# Changes to a minibinder against the zinc uptake regulation protein

The target is the zinc uptake regulation protein from Gammaproteobacteria.

Target sequence: MSNINTILNDAEKSCQTTGARLTDKRKKVLTGLLQSSKALSAYELVDYWREEFNESIPPMSVYRILDFLEGENLVHKLKLANKYVACSHISCNHAHEIPQFLICDACGVVKEIGIKKDLINTLEHNVEEAGYKLQSPQLELHCLCQDCANKAA

Starting binder: SAFMEMLNEKEGREFLERSIEEFSFARDHFRAYLNPERTSPEILKEARMALEHLGKEYLELKAQ

In silico complex, binder last:
């Protein structure tokens, strides 16, 4: 099992290949996302920073750090939720699928899975039949996780 | 509001334009701000807060 330090080292190597630098502040924000099973907003990361480091960070600094991390493919923005998750493939770059996010409506846990090519093709076909061109096949799906589904039964 | 003060000045509008070009968070929040009927109340509130902080940043830089 990978720990957060291993993931941070892999993230730093990934940034080096693009000529970017994973600074200490950028590592701290990524760590907050890695430690969370839920998607976090910029303001939730401000709260995490205050609690973890006993100091303030301006919200604009967090937004700029998140923009950097997203540009380096280290985090994903859930646009409908306006929240962020750490990429689950930082330590392994073998995903050939587009991310699909499963969001539990009861507890807020987020799971990233890949979309198979057949499903993407079907989605594109349905979108074309409606007269639209699919620009991004990233899905944010409202679900119940197994634990919450069991409690609802 | 600091966002509205920023918008009332040429330099503030230019600062907003540069922010939107450089940062996806600024683009996304400004789009939500311009489209309130298509935006959930929660996301619209976050957009307004983010734009207000952007306005405060502009005013602080202007004062230096």
């Amino acid at each position: 099992m990978s720990n957060i330090n291993t993931i941070l080292n892999d993230a730093e190597k990934s940034c080096q290949t693009t000529g970017a630098r994973l600074t200490d502040k950028r590592k701290k924000v990524l760590t907050g996302l890695l430690q969370s099973s839920k998607a976090l907003s910029a303001y939730e990361l401000v709260d995490y920073w205050r609690e973890e480091f006993n100091e303030s960070i301006p919200p604009m600094s967090v937004y700029r750090i998140l923009d950097f991390l997203e540009g380096e493919n280290l985090v994903h923005k859930l646009k409908l939720a306006n929240k962020y998750v750490a990429c689950s493939h930082i330590s392994c770059n073998h995903a050939h699928e587009i991310p699909q996010f499963l969001i539990c409506d009861a507890c807020g846990v987020v799971k990233e899975i890949g979309i198979k090519k057949d499903l993407i093709n079907t989605l594109e076909h349905n979108v074309e039949e409606a007269g639209y061109k699919l620009q991004s096949p990233q899905l944010e799906l409202h679900c119940l996780c197994q634990d919450c589904a069991n409690k609802a039964a | 509001s600091a966002f509205m003060e920023m918008l009332n000045e040429k330099e503030g509008r230019e600062f907003l334009e540069r922010s939107i070009e450089e940062f996806s968070f600024a683009r996304d929040h400004f789009r939500a701000y311009l489209n309130p009927e298509r935006t959930s109340p929660e996301i619209l509130k976050e957009a307004r807060m983010a734009l207000e902080h952007l306005g405060k940043e502009y005013l602080e830089l202007k004062a230096q």

All structures and shifts in binding described here were computed, and none was confirmed by measurement.

## 1. E46L

With E46L applied, binding was predicted to weaken sharply. Glu46, in the binder's fourth helix, had hydrogen-bonded to Asn82 on a target strand. Leucine cannot make that bond, which may explain why the variant could not be placed reliably on the target.

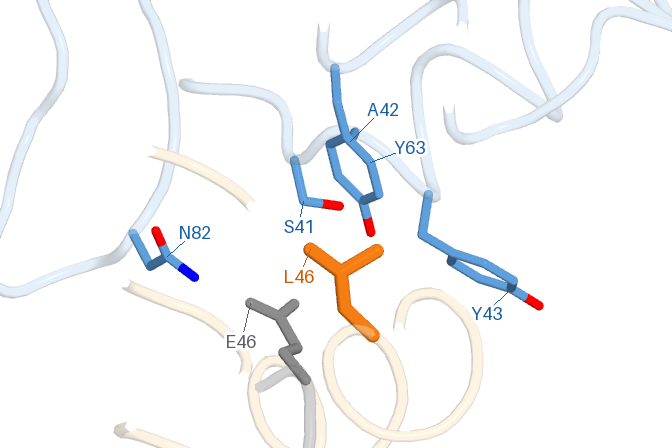
E46L near target Tyr43, Tyr63 and Asn82, with the old side chain gray, the new one orange and target residues blue. Here and below, any dashes link polar atoms that lie close in one sampled model; the text goes by what most predictions agree on, which may be fewer bonds.

## 2. H53I

Putting H53I into the binder lowered its predicted affinity. His53, also in the fourth helix, had hydrogen-bonded to target Tyr43 and rested against Tyr43, Pro59 and Met60. The variant's binding mode was uncertain, but isoleucine's lack of a polar group for Tyr43 was a plausible cause.

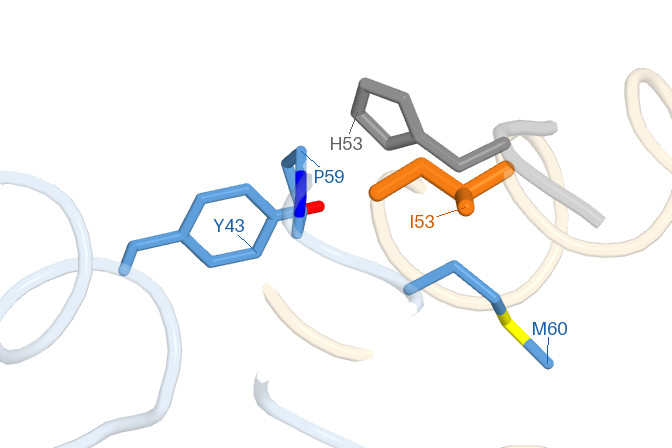
H53I beside target Tyr43, Pro59 and Met60.

## 3. F25Y

The computed verdict on F25Y was greatly reduced binding. Phe25, in the binder's third helix, had lain against target Met60 and Tyr63, and no dependable complex emerged with tyrosine. The added hydroxyl may have been crowded, or buried without a partner.

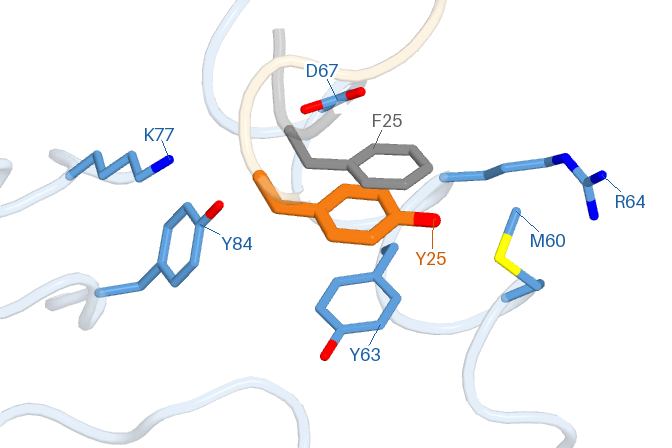
F25Y among target Met60, Tyr63, Arg64 and Asp67.

## 4. S24T/E57Y

Modelled binding after S24T/E57Y was much weaker. In the binder's third helix, Ser24 had hydrogen-bonded to target Asp67 through backbone and side chain; in the fourth, Glu57 had formed a salt bridge with target Arg64. Threonine adds a methyl group, and tyrosine removes the charge. The variant had no clear placement, and this trial could not separate the two changes.

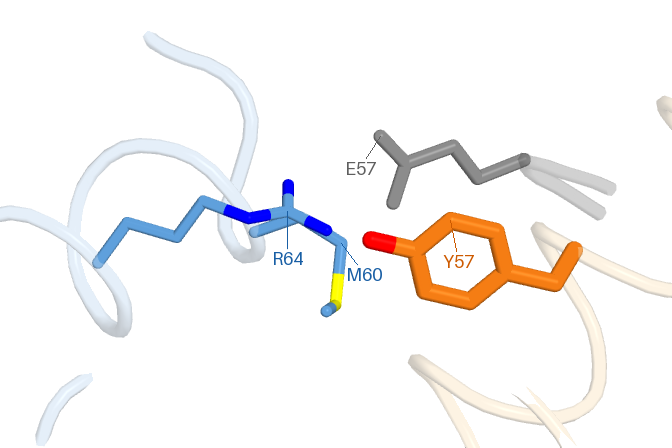
E57Y near target Met60 and Arg64, with the variant laid onto the earlier design's pose.

## 5. E22L

Predicted affinity for the E22L variant went far down. Glu22, in the binder's second helix, had only grazed target Asp67, yet the variant could not be positioned with confidence. That marginal contact did not explain so large a loss.

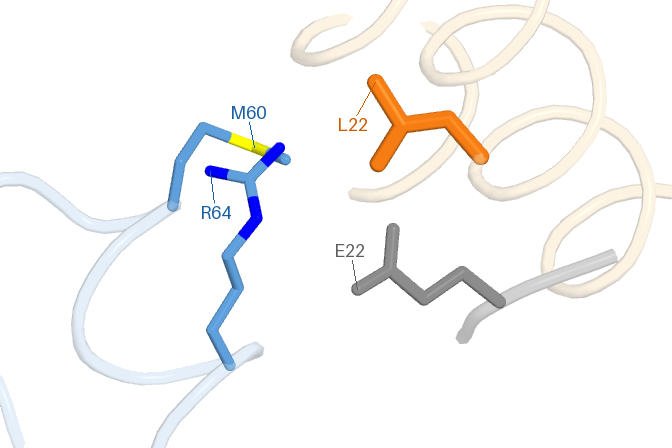
E22L with target Met60 and Arg64, the variant overlaid on the earlier pose.

## 6. E57Y

Relative to the best design so far, E57Y alone greatly reduced predicted binding. A bulky, neutral ring replaced the carboxylate that had paired with target Arg64, and the binding mode again became uncertain. The salt bridge therefore looked important. This change was enough to account for the loss in trial 4, leaving the effect of S24T unknown.

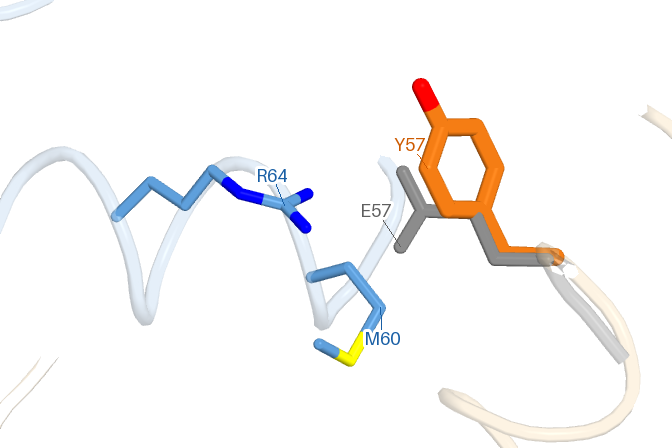
E57Y beside target Met60 and Arg64, superimposed on the earlier pose.

## 7. H29F

When H29F was applied, the modelled interaction strengthened. His29, in the binder's third helix, had both touched and hydrogen-bonded to target Tyr63. Phenylalanine gave up the bond but stayed against Tyr63 and also reached Asn82, suggesting that a broader nonpolar ring was worth more here. H29F was carried forward.

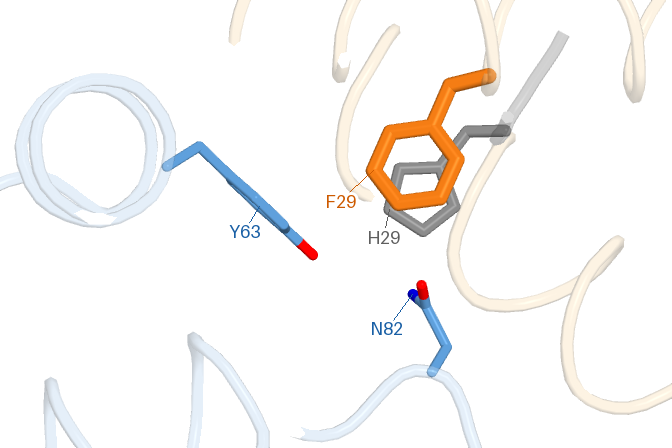
H29F against target Tyr63 and Asn82.

## 8. E46G

Introducing E46G reduced the expected affinity. In the best design so far, binder Glu46 lay against target Tyr43 and hydrogen-bonded to Tyr63 and Asn82. Glycine kept no consistent contact with the target and may also have loosened the helix. As with leucine, losing the polar side chain was the likely cost.

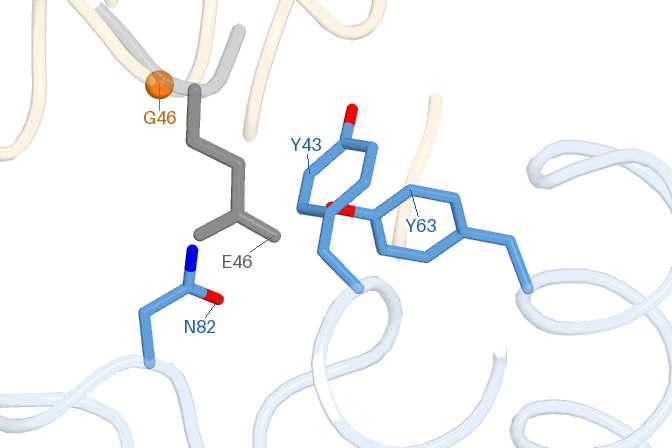
E46G near target Tyr43, Tyr63 and Asn82.

## 9. L54A

For L54A, the computed verdict was essentially unchanged binding. Leu54, in the binder's fourth helix, had leaned on target Met60, which alanine only brushed. The larger side chain apparently contributed little. The change was not retained at this point.

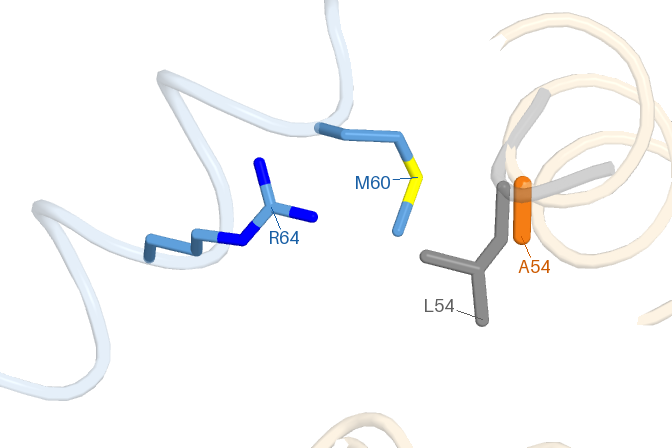
L54A near target Met60 and Arg64.

## 10. F23Y/L54A

Predicted binding after F23Y/L54A was stronger. Tyr23, in the loop before the binder's third helix, lay against target Arg64 and Asp67 as phenylalanine had. Ala54 again only skimmed Met60, and binder Ser24 lost its hydrogen bonding to Asp67.

Since L54A alone had been neutral, F23Y was the likelier source of the gain, though it was not tested by itself. A hydroxyl may suit those charged neighbours, but no new bond appeared to explain the result. Both changes were carried forward.

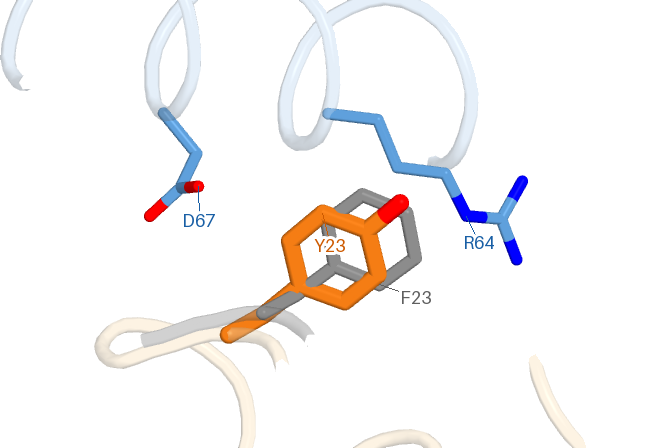
F23Y beside target Arg64 and Asp67.

## 11. F25L

Computed affinity for the F25L variant dropped steeply. Binder Phe25 had by now been nestled against target Met60, Tyr63 and Arg64, and leucine yielded no trustworthy complex. With the tyrosine result, this suggested a site sensitive to shape, with leucine too small and lacking a flat face, and tyrosine too long or polar.

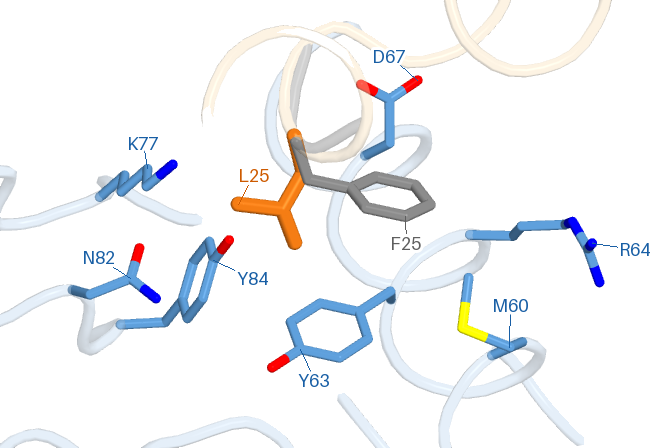
F25L among target Met60, Tyr63 and Arg64, laid onto the earlier pose.

## 12. H53Y

Against the best design so far, H53Y greatly weakened modelled binding. Tyrosine still touched target Tyr43, Pro59 and Met60 but lost histidine's hydrogen bond to Tyr43. Binder Ile43 also parted from target Asn82. The longer ring probably put its polar group in the wrong place and may have shifted the helix.

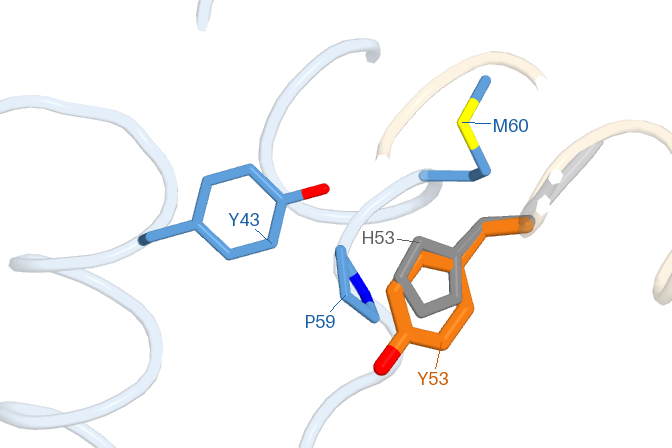
H53Y against target Tyr43, Pro59 and Met60.

## 13. F29L/H53L

With F29L/H53L applied, binding was expected to weaken substantially. Binder Leu29 kept contact with target Tyr63 but no longer reached Asn82. Leu53 touched only Pro59, giving up Met60 and Tyr43, including the hydrogen bond. A new contact between binder Ile43 and target Ala81 evidently did not compensate. Either change, or both, could have caused the loss.

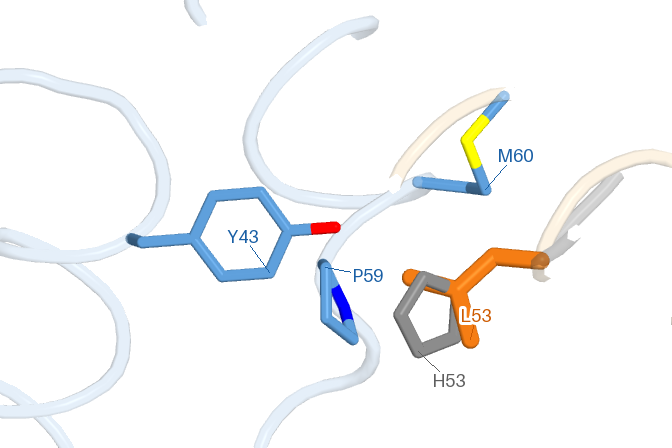
H53L near target Tyr43, Pro59 and Met60.

## 14. E46K

Putting E46K into the binder cut its predicted affinity severely. Lysine reversed the charge and replaced the hydrogen-bond acceptor facing target Tyr63 and Asn82 with a donor. The variant's placement was unresolved. Together with leucine and glycine, this pointed to a need for glutamate's reach and accepting oxygens.

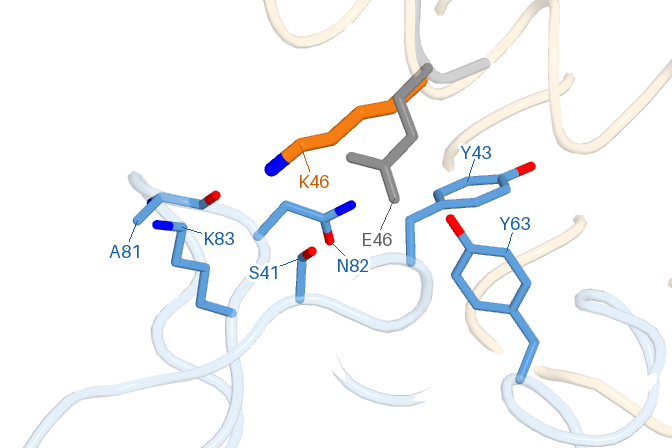
E46K near target Tyr43, Tyr63 and Asn82, overlaid on the earlier pose.

## 15. Y23R

The modelled verdict on Y23R was much poorer binding. Binder Tyr23 had rested against target Arg64 and Asp67, and the variant found no well-defined position. Arginine might have paired with Asp67, but it removed the aromatic ring shared by phenylalanine and tyrosine and may have been repelled by Arg64.

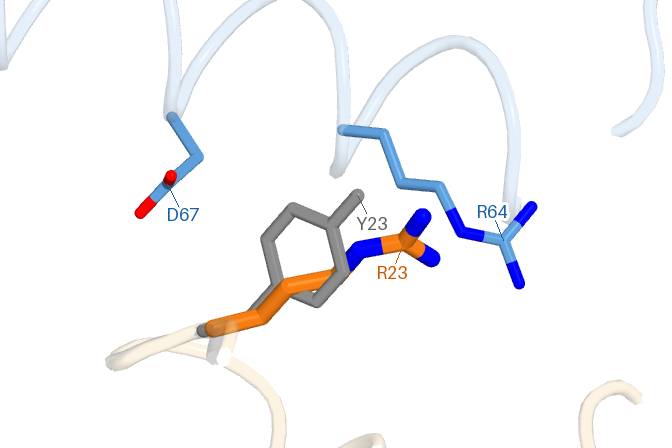
Y23R beside target Arg64 and Asp67, superimposed on the earlier pose.

## 16. H53D

Computed binding after H53D was much stronger. Aspartate kept the hydrogen bond to target Tyr43 and the contact with Pro59, while shedding histidine's other packing against Tyr43 and Met60. Elsewhere on the binder, the Met49 backbone gained a hydrogen bond to Tyr43, and Glu57 met Met60.

A short acceptor may have let the fourth helix settle more snugly. That reading fitted isoleucine, leucine and tyrosine, none of which had shown the bond from this position. H53D was carried forward.

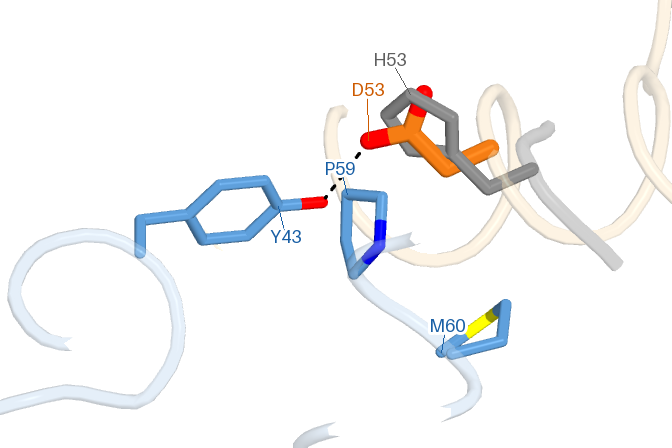
H53D beside target Tyr43, Pro59 and Met60.

## 17. D28Q/D53F

Predicted affinity for the D28Q/D53F variant fell a long way. In the binder's third helix, Gln28 reduced a salt bridge with target Lys77 to a hydrogen bond. Phe53 covered target Tyr43, Pro59 and Met60 but could not hydrogen-bond to Tyr43, and the Met49 backbone bond and Glu57's contact with Met60 disappeared.

Binder Ser24 regained a bond to Asp67 and Phe25 regained contact with Met60, apparently too little to offset this. Earlier results at position 53 made D53F suspect, but neither change was isolated.

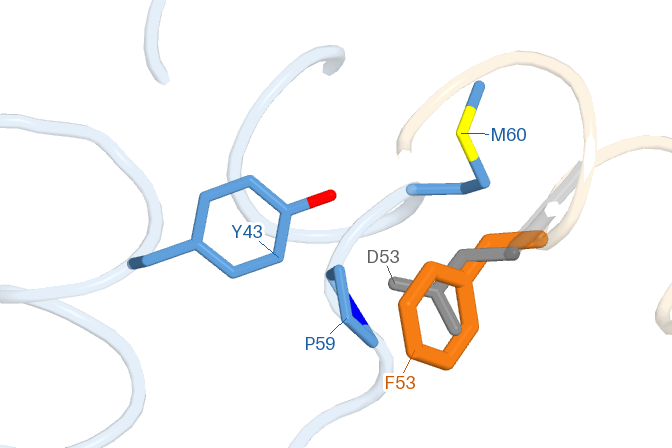
D53F against target Tyr43, Pro59 and Met60.

## The best design

The best design overall came from trial 16. It carried F23Y/H29F/H53D/L54A and was predicted to bind far better than the starting binder, with a confidently modelled interface.

Final sequence: SAFMEMLNEKEGREFLERSIEEYSFARDFFRAYLNPERTSPEILKEARMALEDAGKEYLELKAQ

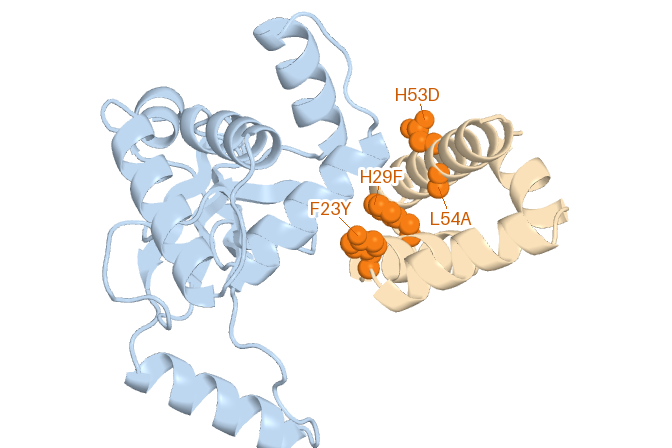
The whole final complex, with the target pale blue, the binder pale orange and side chains that differ from the start as orange spheres.

## What the predictions favor for this target

The predictions favor aromatic rings along the target helix bearing Tyr63, Arg64 and Asp67. On the binder, that means phenylalanine at 25 against Tyr63 and Arg64, phenylalanine at 29 against Tyr63 and Asn82, and probably tyrosine over phenylalanine at 23, against Arg64 and Asp67.

They also favor well-placed carboxylates on the binder's fourth helix: Glu46 for target Tyr63 and Asn82, the short Asp53 for Tyr43, and Glu57 for Arg64. Binder Asp28 pairs with target Lys77, although its value was never isolated. The backbones of binder Met49 and Ala50 add hydrogen bonds to target Tyr43, and binder Ile43 rests on Asn82. Alanine suffices at 54, and Ser24's bonding to Asp67 appears dispensable.

The predictions argue against bulky or nonpolar side chains at binder position 53, leucine, glycine or lysine at 46, tyrosine at 57, tyrosine or leucine at 25, and arginine at 23. Glu22 is also worth keeping, since leucine there was computed to be costly for reasons the contacts did not reveal.